Designing a minibinder against a fungal glutathione peroxidase

The most distinctive residue of this site was a loop tyrosine on the target, a fungal protein annotated as a glutathione peroxidase. A cysteine, a proline and a second tyrosine followed it, forming a largely nonpolar patch with charged residues on either side.

Target sequence: MSAAKIVEDVIKANVIAVFSKSYCPYCTRVKKALPSLNQSSIKILELDEMSNGSELQNSLAEKTGQRSVPNIFINGTHVGGCDDFFAKQKSGEIEKLLKQ

Starting binder, 80 residues: GREREEERRFIIEVMRRAFRRRVERFRERGGGEEALEELRRKFREMLEDAREMPGLAEYLEEILEEYRKAMREAYRDLAR

The predicted pose of the binder on its target:
Amino acid sequence: MSAAKIVEDVIKANVIAVFSKSYCPYCTRVKKALPSLNQSSIKILELDEMSNGSELQNSLAEKTGQRSVPNIFINGTHVGGCDDFFAKQKSGEIEKLLKQ
Amino acid sequence: GREREEERRFIIEVMRRAFRRRVERFRERGGGEEALEELRRKFREMLEDAREMPGLAEYLEEILEEYRKAMREAYRDLAR
Repeated sequence: MSAAKIVEDVIKANVIAVFSKSYCPYCTRVKKALPSLNQSSIKILELDEMSNGSELQNSLAEKTGQRSVPNIFINGTHVGGCDDFFAKQKSGEIEKLLKQ
Repeated sequence: GREREEERRFIIEVMRRAFRRRVERFRERGGGEEALEELRRKFREMLEDAREMPGLAEYLEEILEEYRKAMREAYRDLAR
């Protein structure tokens, strides 16, 4: 299964999808905030622990223009990275995305 | 200030734990030369990412010190 297909399937199948690296402090911050969103459908892929992690990261960069992690999607919409997530949480946009 | 120092401590602690986890996995595999080469490769990936992340690049010297500590542990195990 291609990396692009895997990325698309994970994004489609989950309310929140986070593409992450286990050693990234910014990924850790986002992951710690996710429980407060009270969603049961959260998928986190630790790219540094997957044999196809580079291919997934390349596919994300092609799809979104963002190579960096965390790379966050809510209900299929690309949220962005760590700073984007918290800015949009503060503005209420995360809440709007979750209501889709 | 205090927020910047807390940020620094958080970043260094996450990186320290990540390096330690990799050394632990290296030990669990028996710590041979092949496992050491894989450990080196993973650490290079982690350092390259840190260099390219502006918030981490600022603390690169301290991250490198944690890397050196971890590598010294791994080399010590191999030499035994």

Every structure and outcome here came from computation, with no assay behind it. The starting binder faced target Y23, C24, P25 and Y26 with its first two helices and the loop after helix 2. A script chose the mutations, all in the binder, and each trial was built on and compared with the best design so far, called the baseline.

Trial 1. E6R+R25E+E37R reversed three charges. R25 in helix 1 had formed a salt bridge with target E49, while E6 (helix 1) and E37 (helix 2) had no stable contacts. The variant was a drop, predicted to bind worse. E25 lost the bridge, and binder R22 gained a hydrogen bond to target S22. Placing an acid near another acid was the likeliest problem.

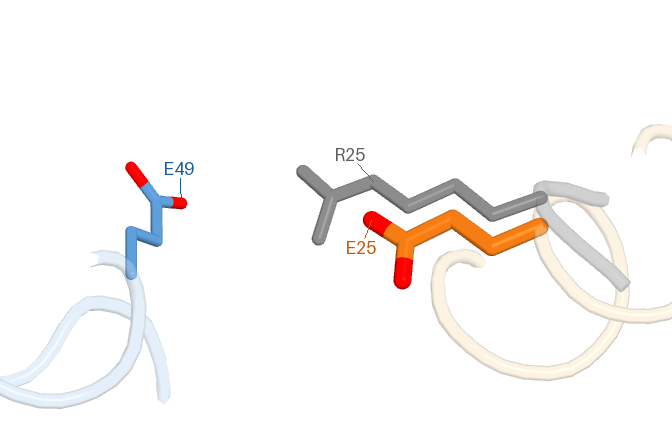
R25E beside target E49, with the old side chain gray, the new one orange and the target residue blue. Dashes in these pictures mark polar contacts in a single prediction; only those that persist from model to model count as bonds in the text.

Trial 2. R25P+M53E+L56F replaced the same arginine and two loop residues: M53, which lay against target C24, and L56, which covered target P25 and Y26. Once these were introduced, the predicted interaction weakened. E53 bridged to target K21 and leaned on target Y23, but binder P25 and F56 found no lasting partner, and neighboring contacts shifted. Proline may also have distorted helix 1.

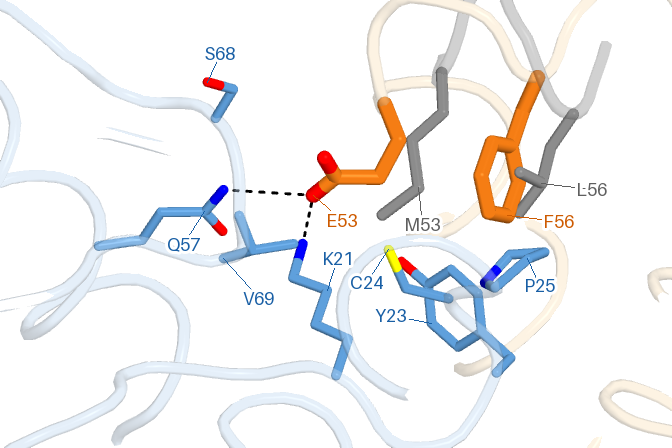
M53E and L56F near target K21, Y23, C24 and P25, with the old binder laid onto the new pose.

Trial 3. E7D+I11L+R22L altered helix 1, where E7 paired with target R29, I11 rested on target P25, and R22 paired with target D48. The way I see it, this was a loss for predicted binding. D7 and L11 preserved their predecessors' contacts, whereas L22 could not pair with an acid, making that missing bridge my main suspect.

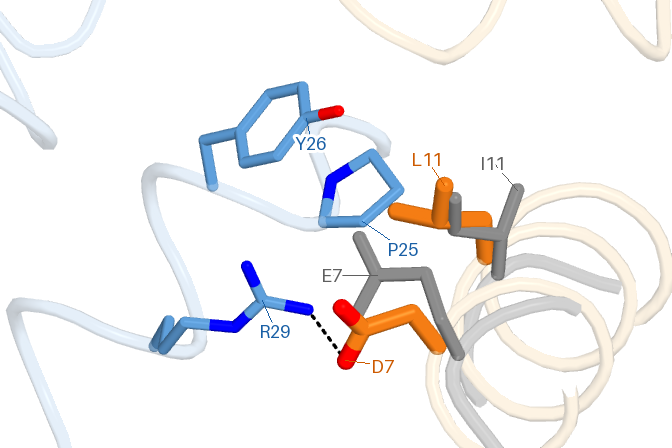
I11L and E7D with target P25, Y26 and R29.

Trial 4. F10R+A18I+L56F combined the loop mutation with two in helix 1, where F10 had spanned target P25, T28 and R29, and A18 had met target Y23. This variant was a drop, expected to bind far worse. It could not be placed reliably on the target, so its contacts were unknown. Trading an aromatic ring for a positive charge beside target R29 was one plausible cause.

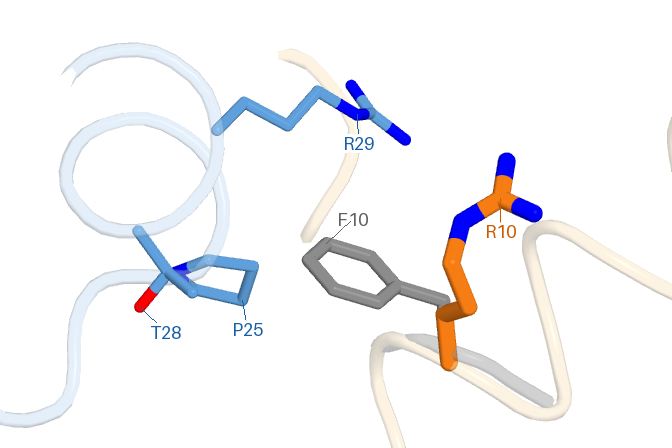
F10R with target P25, T28 and R29, the variant laid onto the earlier design's pose.

Trial 5. I11V+V23L, both in helix 1, shortened the residue on target P25 and enlarged one with no regular contact. With both introduced, the modelled interaction persisted about unaltered, and the baseline stayed. V11 still reached the proline, although binder M53 came off target C24. A smaller branched side chain seemed sufficient at position 11.

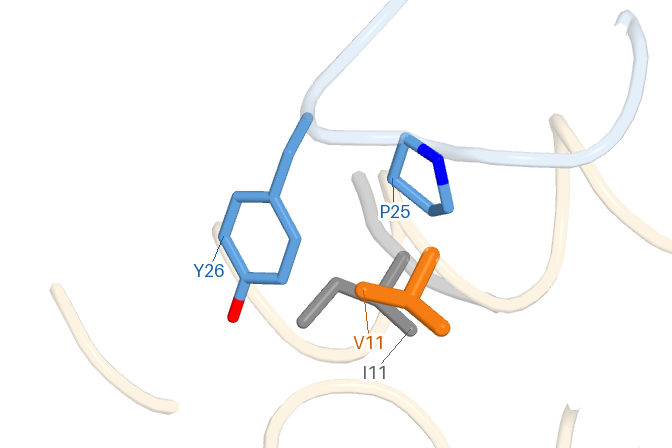
I11V with target P25 and Y26.

Trial 6. I11F+G55I+L56Y enlarged I11, on target P25, the loop's G55, which grazed target Y26, and L56, which touched both. I read the prediction as a loss for binding. F11 reached target R29 as well as P25, and I55 settled against target Y26, but Y56 held only the proline. The added contacts did not explain the decline; perhaps the loop needed glycine's flexibility or leucine's shape.

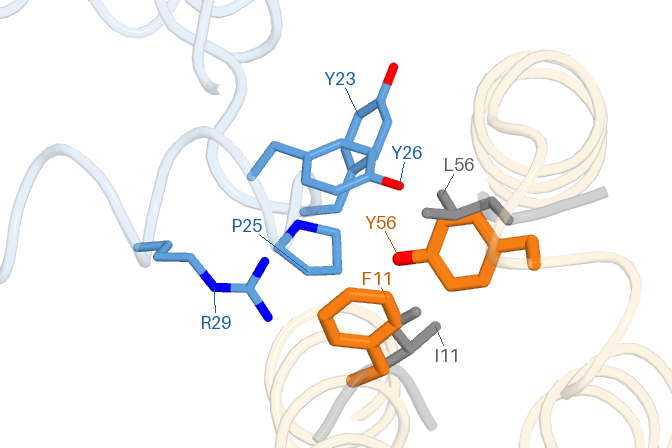
L56Y and I11F with target Y23, P25, Y26 and R29.

Trial 7. F10I+E45F+M46H removed the ring lying across target P25, T28 and R29 and changed helix 2, where E45 skimmed target Y23 and M46 pressed against it. The variant was a drop, with far worse computed binding. No dependable arrangement of the complex emerged. Disturbing the nonpolar cover of both the proline and the tyrosine may have been too much.

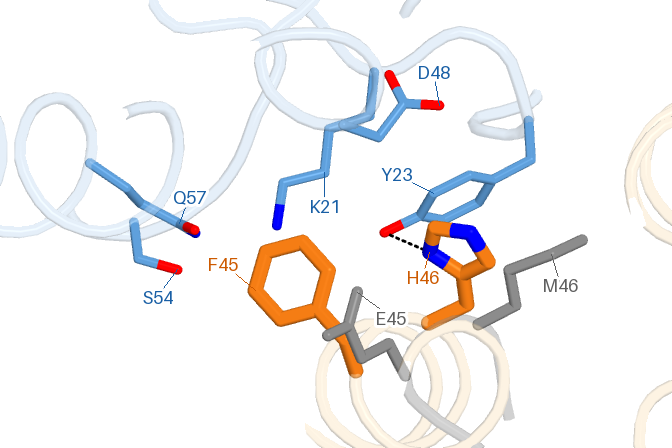
E45F and M46H near target K21, Y23 and D48.

Trial 8. I11L+M46F+L56D changed residues that sat on target P25, on Y23, and on P25 and Y26, respectively. Once they were in, the predicted interaction weakened sharply. The binder's placement became uncertain. Aspartate would be costly to bury against nonpolar rings, and a rigid phenylalanine might not fit where methionine had, but neither was tested alone.

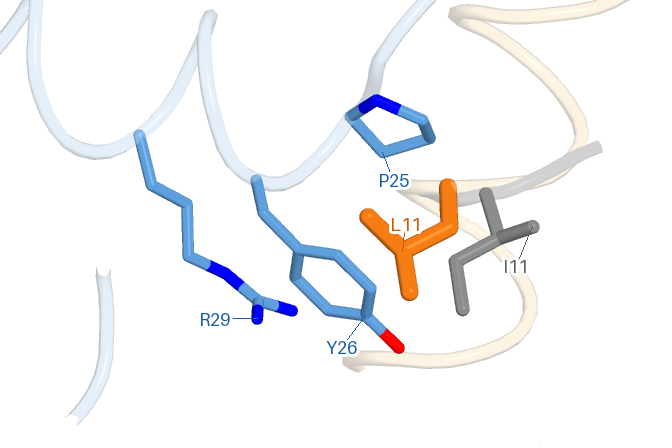
I11L with target P25, Y26 and R29, the variant laid onto the earlier design's pose.

Trial 9. E7Q+I11L+M53S neutralized the partner of target R29, reshaped the contact with target P25 and shortened the residue on target C24. To my eye, this was a loss for modelled binding. Q7 only brushed target Y26 and R29, and S53 scarcely reached that tyrosine, while L11 met target P25 and Y26. The missing salt bridge and methionine contact probably outweighed anything leucine added.

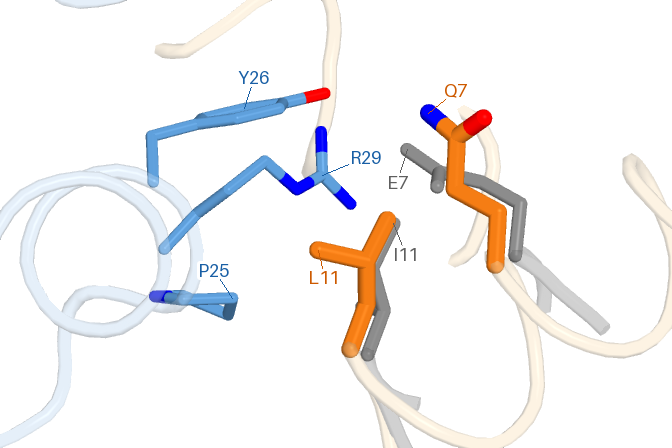
I11L and E7Q with target P25, Y26 and R29.

Trial 10. R25L+M53Y+L56F revisited the bridge to target E49 and the loop residues over target C24, P25 and Y26. The variant was a drop, predicted to bind far worse. Y53 spread across that stretch, but neither L25 nor F56 kept a stable contact. The tyrosine apparently could not make up for those losses, and may itself have displaced residue 56.

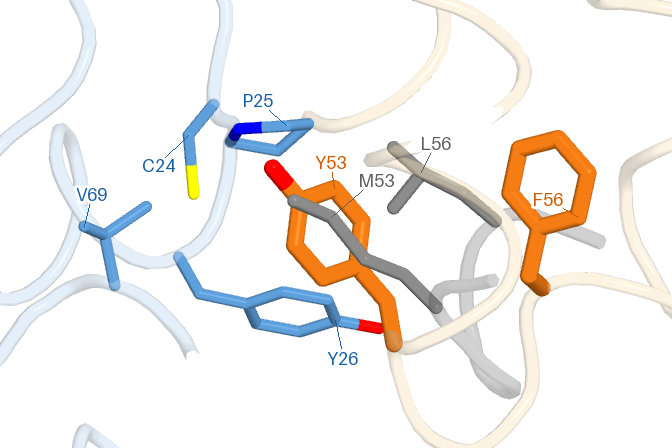
M53Y and L56F with target C24, P25, Y26 and V69.

Trial 11. E7L+I11R+D49E changed the partners of target R29 and P25, along with D49 in helix 2, which bridged to target K21 and both hydrogen bonded to and rested on target Y23. With these introduced, the computed interaction weakened greatly. There was no trustworthy complex to inspect. I suspect that removing an acid and adding arginine near target R29 hurt, and the longer E49 may also have misaligned the binder's polar contacts.

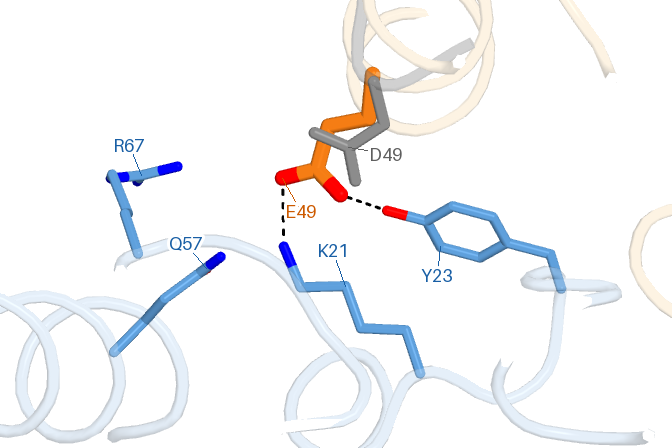
D49E with target K21, Y23, Q57 and R67.

Trial 12. R22K+A50L swapped the base paired with target D48 and enlarged a helix 2 alanine that had no consistent contact. The way I see it, this was a gain for predicted binding, and it became the baseline. K22 kept the bridge, L50 reached target Y23, and the backbone of binder P54 gained a hydrogen bond to target Y26. Fuller burial of Y23 with the charge pair intact was a likely reason, though the mutations were not separated.

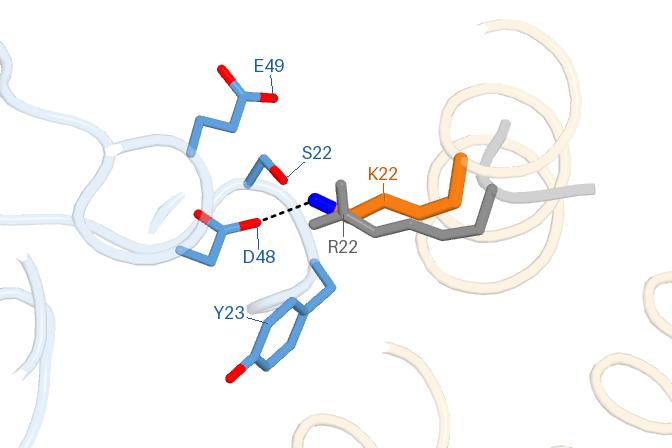
R22K with target S22, Y23, D48 and E49.

Trial 13. E6R+I12V+D77L changed two helix 1 residues and one in helix 3, none in sustained contact with the target. The variant was a keeper, predicted to bind better, and all three carried forward. The new side chains also stayed off the target, although binder R21 gained a salt bridge to target E49. Any benefit was presumably indirect.

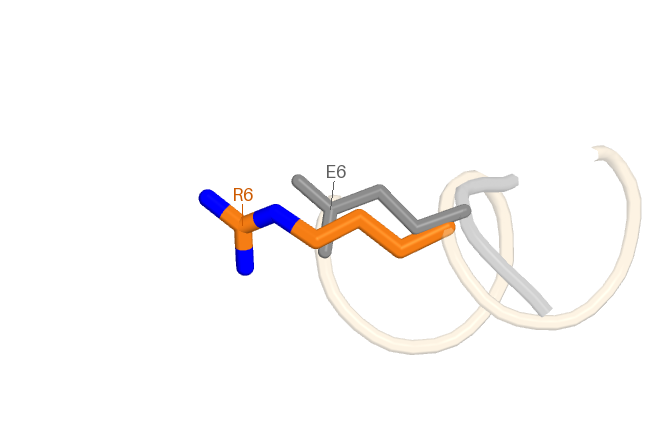
E6R, with no target residue close enough to be drawn.

Trial 14. E37R+L60W+Y75E likewise involved residues without stable target contacts, E37 in helix 2 and the others in helix 3. Once they were introduced, the modelled interaction strengthened, giving a new baseline. None engaged the target directly, but binder K22 added a bridge to target E49, and binder K42 hydrogen bonded to the backbone of target D48. The helices may have settled differently. With E6R and E37R both now tolerated, R25E looked more clearly like the liability in trial 1.

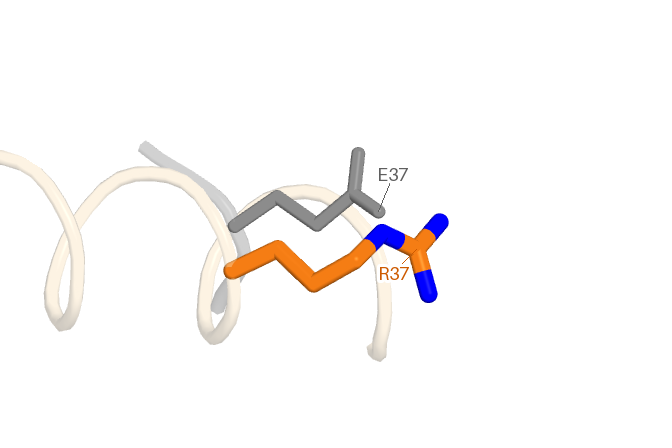
E37R, with no target residue near enough to appear.

Trial 15. L56V+A57E altered the loop, where L56 by now rested only on target Y26 and A57 had no regular partner. I count this as a loss for predicted binding, and the baseline stayed. V56 touched both target P25 and Y26, while binder K22 lost its bridge to target E49. The local contacts offered no clear explanation, though a change in loop shape was possible.

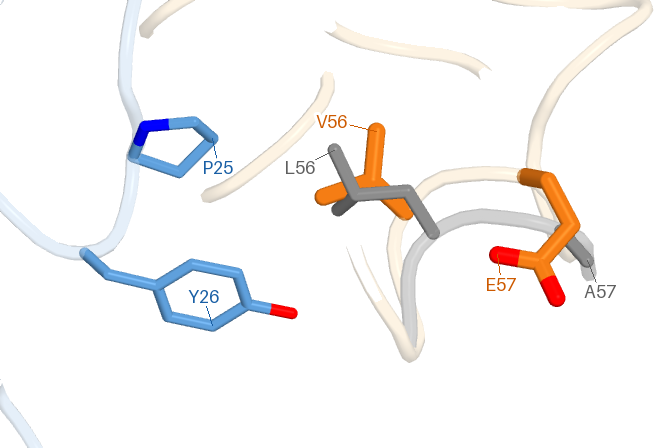
L56V and A57E with target P25 and Y26.

Trial 16. M15V+F26A+G31M shortened M15 in helix 1, which in this baseline lay against target Y23 and P25. F26 (helix 1) and G31 (the following loop) had no lasting contacts. The variant was a keeper, expected to bind better. V15 only grazed those target residues, binder M53 gained contact with target Y23, and binder K22 lost its bridge to target E49, so that bridge seemed dispensable. Repacking around the tyrosine may have helped, but no single mutation could be credited.

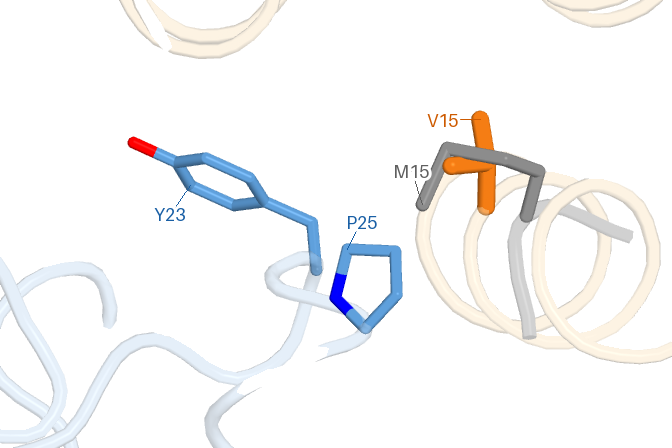
M15V with target Y23 and P25.

The trial 16 design was the best overall, with a confidently modelled interface and far better predicted binding than the start. It carried E6R+I12V+M15V+R22K+F26A+G31M+E37R+A50L+L60W+Y75E+D77L.

Final binder: GRERERERRFIVEVVRRAFRRKVERARERGMGEEALRELRRKFREMLEDLREMPGLAEYWEEILEEYRKAMREAERLLAR

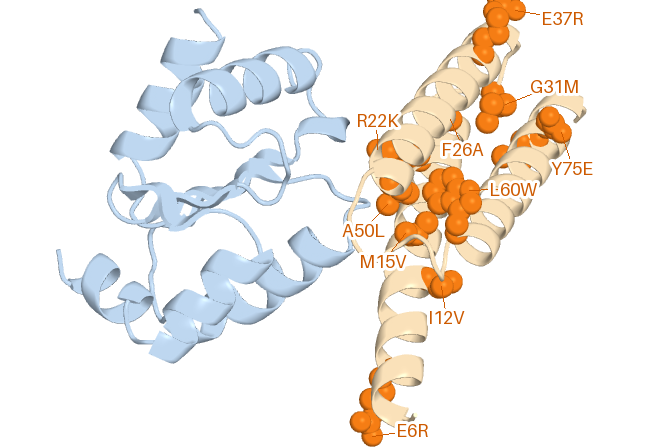
The final complex, with the target pale blue, the binder pale orange and side chains that differ from the start as orange spheres.

The predictions favored a binder that enclosed target Y23 with a small A18 and nonpolar M46, L50 and M53, while D49 hydrogen bonded to the tyrosine and paired with target K21. Over target P25 they favored an aromatic F10 and branched aliphatic residues at binder positions 11 and 14. Target Y26 was met by binder L56 and the backbone of P54. Around that center, the preferred charges were complementary: an acid at binder position 7 for target R29, bases at 22 and 25 for target D48 and E49, and binder K42 for the backbone of target D48.

The predictions disfavored variants that removed those bridges at 7, 22 or 25, put charges on the nonpolar contacts, or replaced F10, M46, M53 or L56. Extra bulk or contact alone was no guarantee of a predicted gain, and several gains came with mutations away from the interface. Because every trial combined mutations, each of these positional preferences remained an inference.